Researcher: The target is a tetratricopeptide repeat-containing protein from the Terrabacteria group.

Target sequence: MACRTAWIHDALGLESEAVPYYERALANPGLSAQDRRGSLLGLGSTYRVLGRYGQGVETLRRGVEEFPDDGAMRTFLAMALFNTGEHDEAMRLLLELTAATSQDPYVQQYRRAIEHYAKDLHETV

Starting binder: PTPEENAELRVEFVRMVEKVIADNPDLSDEQRAGLERLIEKAKNGMLFEDLLSQLARHILSTGINERAAHGPYLQ

Modeller: All structures and binding effects here are computed, not measured.

Researcher: Does p.Val20Phe undermine what the starting binder does well?

Modeller: No, predicted binding improves greatly, making this the reference, the design to beat. In the binder's first helix, Val20 touches target Leu12 and Leu14. Phe20 touches only Leu12, but its larger ring may cover that hydrophobic side chain better. Binder Glu49 also gains a salt bridge to target Arg4.

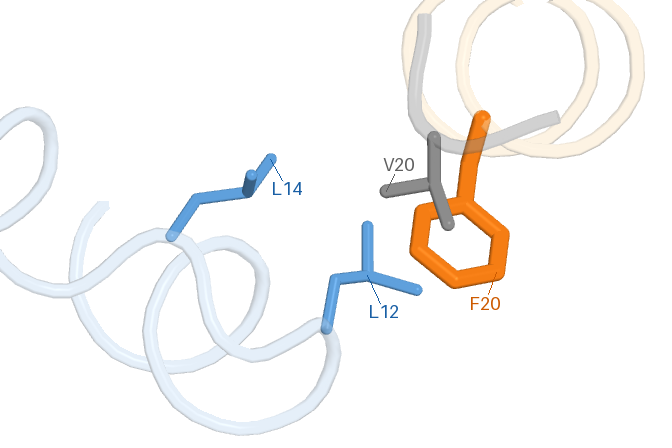
The p.Val20Phe change beside target Leu12 and Leu14, with the old side chain gray, the new orange and target residues blue. Here and below, any dashes link polar atoms that lie close in one sampled model; some don't hold up in repeat predictions, and the text doesn't count them.

Researcher: What is your verdict on p.Phe20Met with p.Leu52Asp?

Modeller: Very unfavourable; predicted binding falls sharply. In the reference, binder Phe20 meets target Leu12, while Leu52, in the binder's third helix, lies against target Trp7 and Ile8. The variant has no reliable placement. Burying a charge there is plausibly costly, but either change could be responsible.

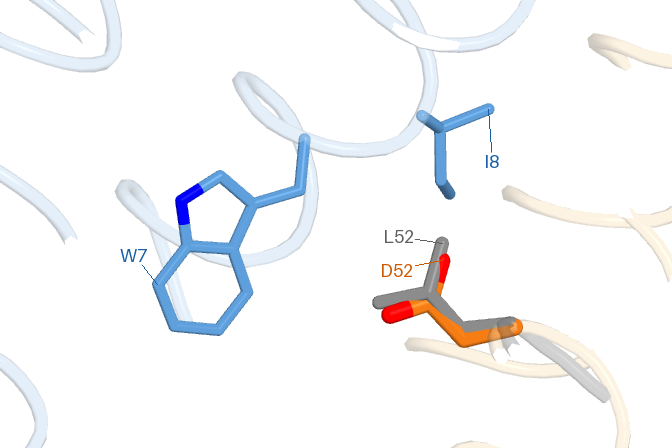
The p.Leu52Asp change, overlaid on the reference pose, with target Trp7 and Ile8.

Researcher: Would p.Glu49Asp be worth keeping?

Modeller: Yes, modelled binding improves, and this becomes the reference. Both acids form a salt bridge from the binder's third helix to target Arg4, so the contacts don't explain the gain. Perhaps the shorter aspartate sacrifices less flexibility on pairing.

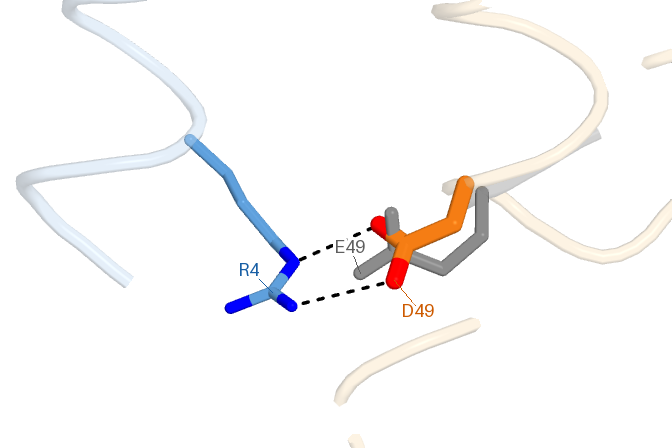
The p.Glu49Asp change with target Arg4.

Researcher: How do p.Glu12Met and p.Pro72Asp alter recognition?

Modeller: Predicted recognition worsens greatly. Binder Glu12 only grazes target Thr5, whereas methionine rests against both Met1 and Thr5. In the binder's tail loop, however, aspartate loses proline's contacts with target Trp7 and Gly38, and Asn65 loses its hydrogen bonds to the target backbone. A loosened tail may outweigh the new packing, though the changes aren't separated.

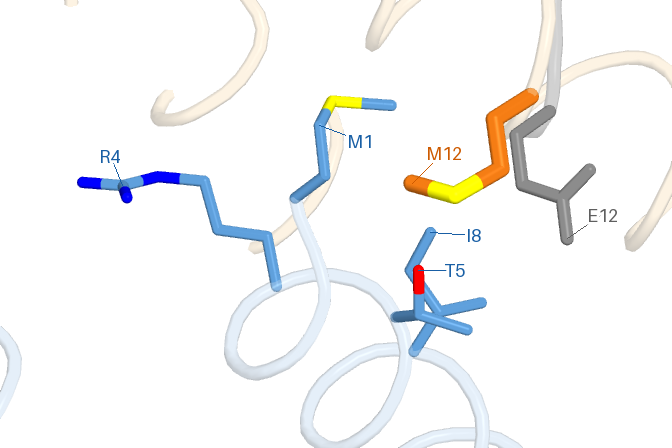
The p.Glu12Met change with target Met1, Arg4, Thr5 and Ile8.

Researcher: Does p.Arg67Asn undermine the reference?

Modeller: Yes, expected binding weakens. Arg67, in the binder's tail, forms a salt bridge with target Glu15 and leans on target Val49. The short, neutral asparagine scarcely reaches Glu15, suggesting that length and charge matter.

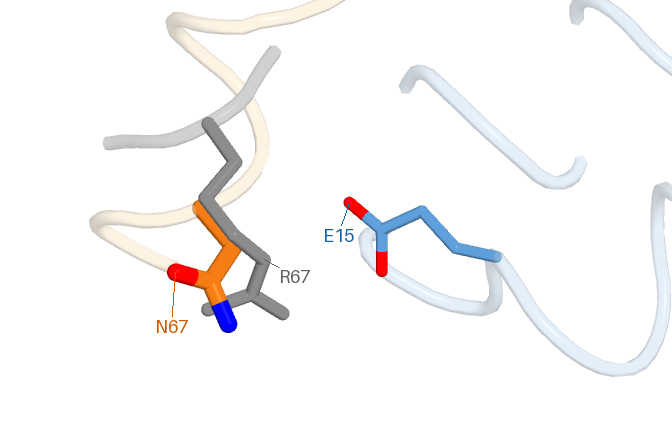
The p.Arg67Asn change near target Glu15, with the old binder overlaid on the new pose.

Researcher: And your verdict on p.Arg67His?

Modeller: Unfavourable; computed binding goes down. Histidine, shorter than arginine and mostly uncharged, holds neither target Glu15 nor Val49. As with asparagine, binder Ile59 also loses its hold on target Ala11 and Leu12.

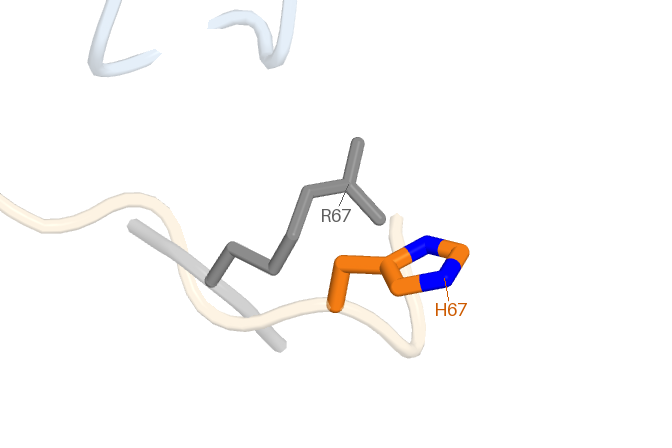
The p.Arg67His change, with the old binder overlaid on the new pose.

Researcher: Is p.Pro72Leu worth adopting?

Modeller: Not especially; predicted binding barely changes, so the reference stays. Leucine trades proline's contacts with target Trp7 and Gly38 for target Phe76, while binder His70 loses hydrogen bonds to target Asp10 and Ser45. The new hydrophobic contact may offset those losses.

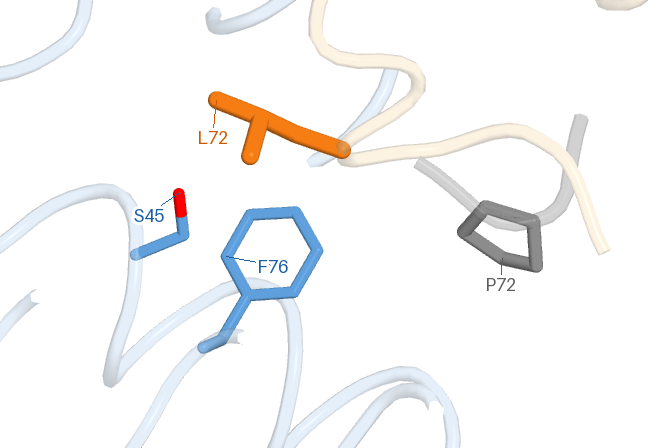
The p.Pro72Leu change near target Ser45 and Phe76, with the old binder overlaid on the new pose.

Researcher: What do p.Glu5Trp and p.Phe48Ser do to recognition?

Modeller: It becomes much worse in the model. In the binder's first helix, tryptophan lies against target Met1 and Arg4, where glutamate only brushes Met1. In the third, serine gives up phenylalanine's packing against target Arg4 and Ile8. Losing that nonpolar cover is a plausible cause, but this trial doesn't isolate it.

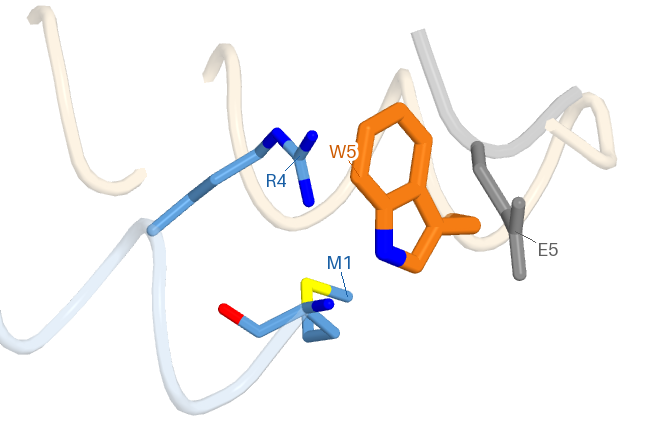
The p.Glu5Trp change with target Met1 and Arg4.

Researcher: Do p.Phe20Ile and p.Leu52Met undermine the reference?

Modeller: Yes, predicted binding suffers badly. The variant cannot be placed with confidence, so what becomes of binder Phe20's contact with target Leu12, or binder Leu52's with target Trp7 and Ile8, is unknown. Both replacements are hydrophobic, suggesting that shape matters at one or both sites.

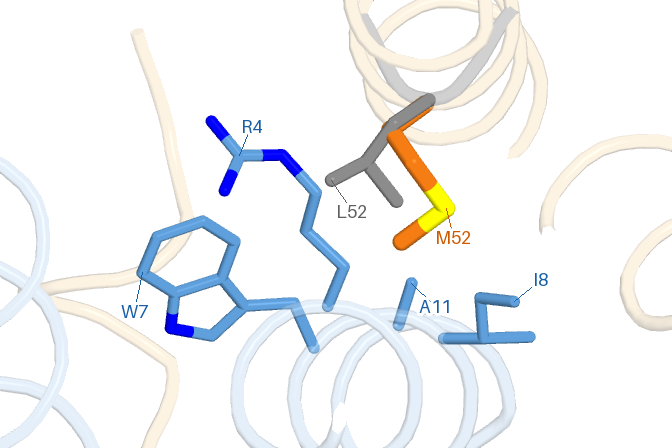
The p.Leu52Met change, overlaid on the reference pose, with target Arg4, Trp7, Ile8 and Ala11.

Researcher: How would you judge p.Leu52Arg?

Modeller: Very unfavourable; expected binding drops steeply. Arginine keeps leucine's contact with target Trp7 but loses Ile8, and binder Asp49's salt bridge to target Arg4 disappears. A positive charge probably fits poorly on a hydrophobic patch beside another arginine.

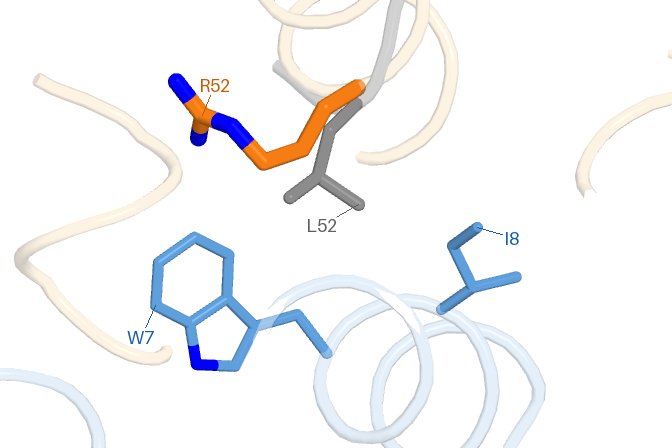
The p.Leu52Arg change with target Trp7 and Ile8.

Researcher: Would you keep p.Pro1Met with p.Arg67His?

Modeller: No, modelled binding declines. At the binder's N-terminus, methionine touches target Arg4 just as proline does. Binder His67 retains the contact with target Val49 this time, but not the salt bridge to target Glu15. Since histidine alone also fares worse, it could account for the decline.

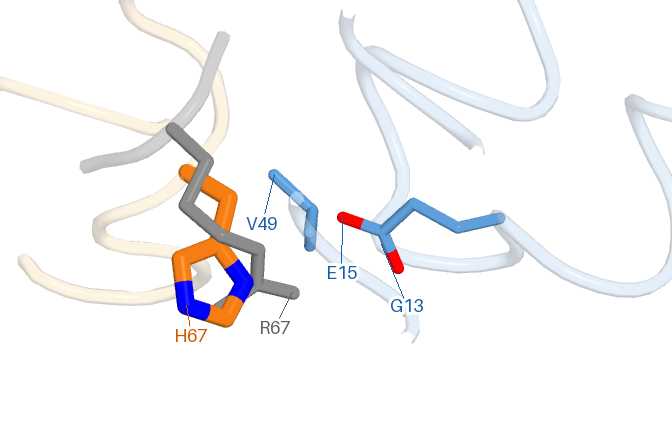
The p.Arg67His change with target Gly13, Glu15 and Val49.

Researcher: How do p.Phe20Tyr and p.His70Tyr affect recognition?

Modeller: Predicted recognition worsens. Binder Tyr20 preserves the ring contact with target Leu12. In the binder's tail, His70 hydrogen-bonds to target Asp10 and Ser45 and touches Phe76, whereas tyrosine finds no lasting contact. The larger ring may not fit there, although the added hydroxyl at position 20 could also contribute.

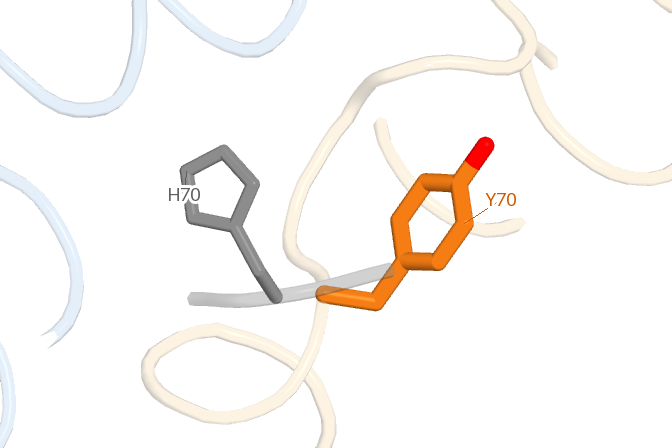
The p.His70Tyr change, with the old binder overlaid on the new pose.

Researcher: Does p.Asp49Asn undermine what the reference does well?

Modeller: Yes, computed binding weakens. Asparagine is about the size of aspartate but neutral, and the salt bridge to target Arg4 dwindles to a glancing contact, pointing to a role for charge. Binder His70 also loses its hydrogen bond to target Asp10.

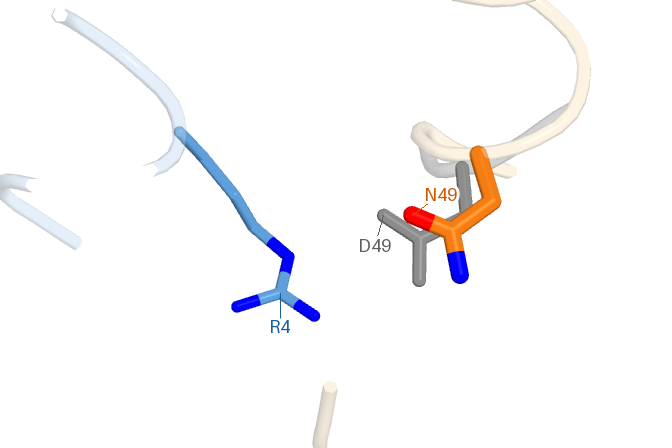
The p.Asp49Asn change with target Arg4.

Researcher: What verdict does p.Met16Phe get?

Modeller: Strongly unfavourable for predicted binding. Met16, in the binder's first helix, nestles against target Ile8 and His9. A rigid ring may not fit where flexible methionine does, but there is no trustworthy pose to confirm that.

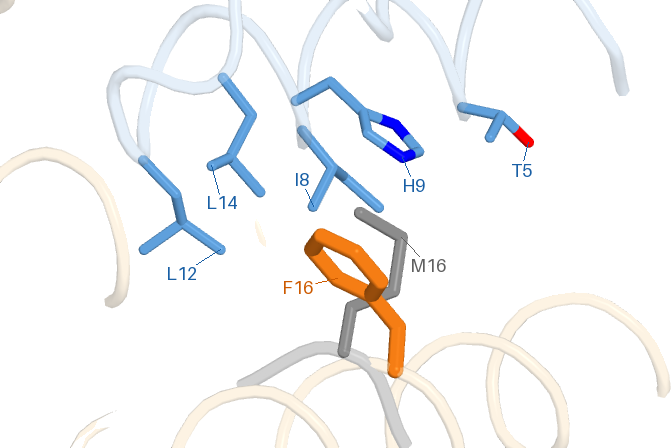
The p.Met16Phe change with target Thr5, Ile8, His9, Leu12 and Leu14.

Researcher: Would p.Leu55Ala be worth keeping?

Modeller: No, expected binding declines sharply. Leu55, in the binder's third helix, presses against target Leu12, while alanine only skims target Ile8. The binder shifts, gaining some contacts, but its Phe48 leaves target Ile8 and its Leu52 leaves target Trp7. Leucine's bulk probably helps seat the helix.

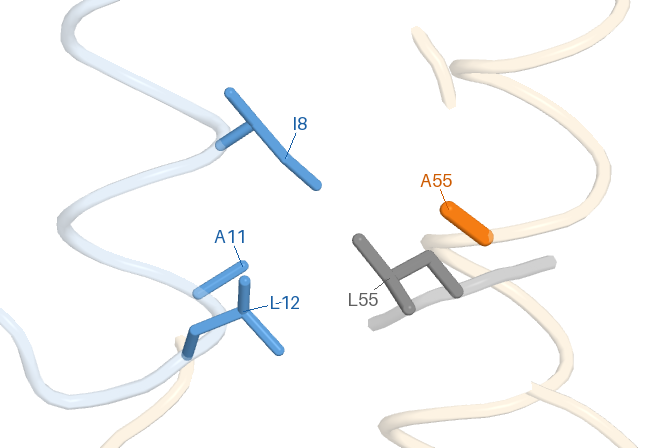
The p.Leu55Ala change with target Ile8, Ala11 and Leu12.

Researcher: How do p.Phe48Ile and p.Ile59Met alter recognition?

Modeller: Predicted recognition improves, and this becomes the reference. Both sit in the binder's third helix. Ile48 keeps the contact with target Arg4 but loses Ile8, while Met59 covers target Ala11 and Leu12 as isoleucine does. Binder Glu12 gains a hydrogen bond to target Thr5, and binder Met16 reaches target Leu12, though the tail sheds some contacts. The helices may settle better, but neither change can be credited alone.

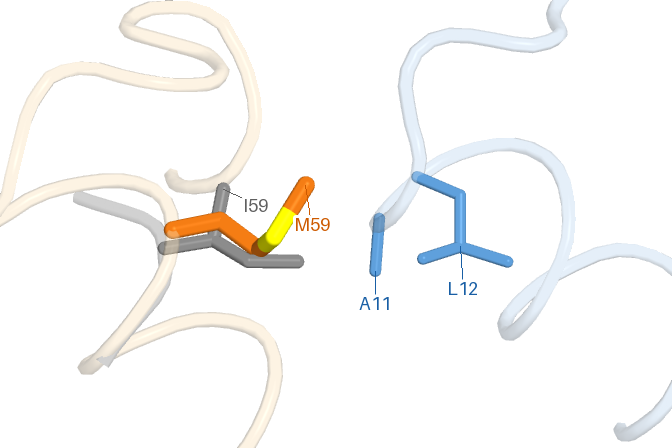
The p.Ile59Met change with target Ala11 and Leu12.

Researcher: Which design ranks best overall?

Modeller: The one carrying p.Val20Phe, p.Phe48Ile, p.Glu49Asp and p.Ile59Met. It is predicted to bind far better than the start, with a confidently modelled interface.

Its sequence: PTPEENAELRVEFVRMVEKFIADNPDLSDEQRAGLERLIEKAKNGMLIDDLLSQLARHMLSTGINERAAHGPYLQ

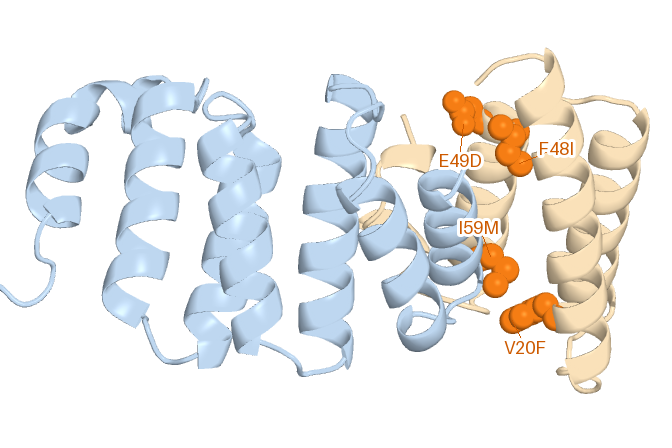
The whole final complex, with the target pale blue, the binder pale orange and side chains that differ from the start as orange spheres.

Researcher: What does this target want from a binder?

Modeller: The predictions favour well-fitted hydrophobic side chains along the target helix bearing Trp7, Ile8, Ala11 and Leu12. On the binder, that means flexible Met16, aromatic Phe20, leucines at 52 and 55, and Ile48 paired with Met59. They also favour complementary charges around that patch: binder Asp49 for target Arg4, and binder Arg67 for target Glu15. In the tail, position 72 accepts proline or leucine.

They disfavour phenylalanine at binder position 16, arginine at 52, alanine at 55, and removing either salt bridge. Serine at 48, tyrosine at 70, aspartate at 72 and the other replacements at 20 and 52 also look risky, though that evidence comes only from paired changes.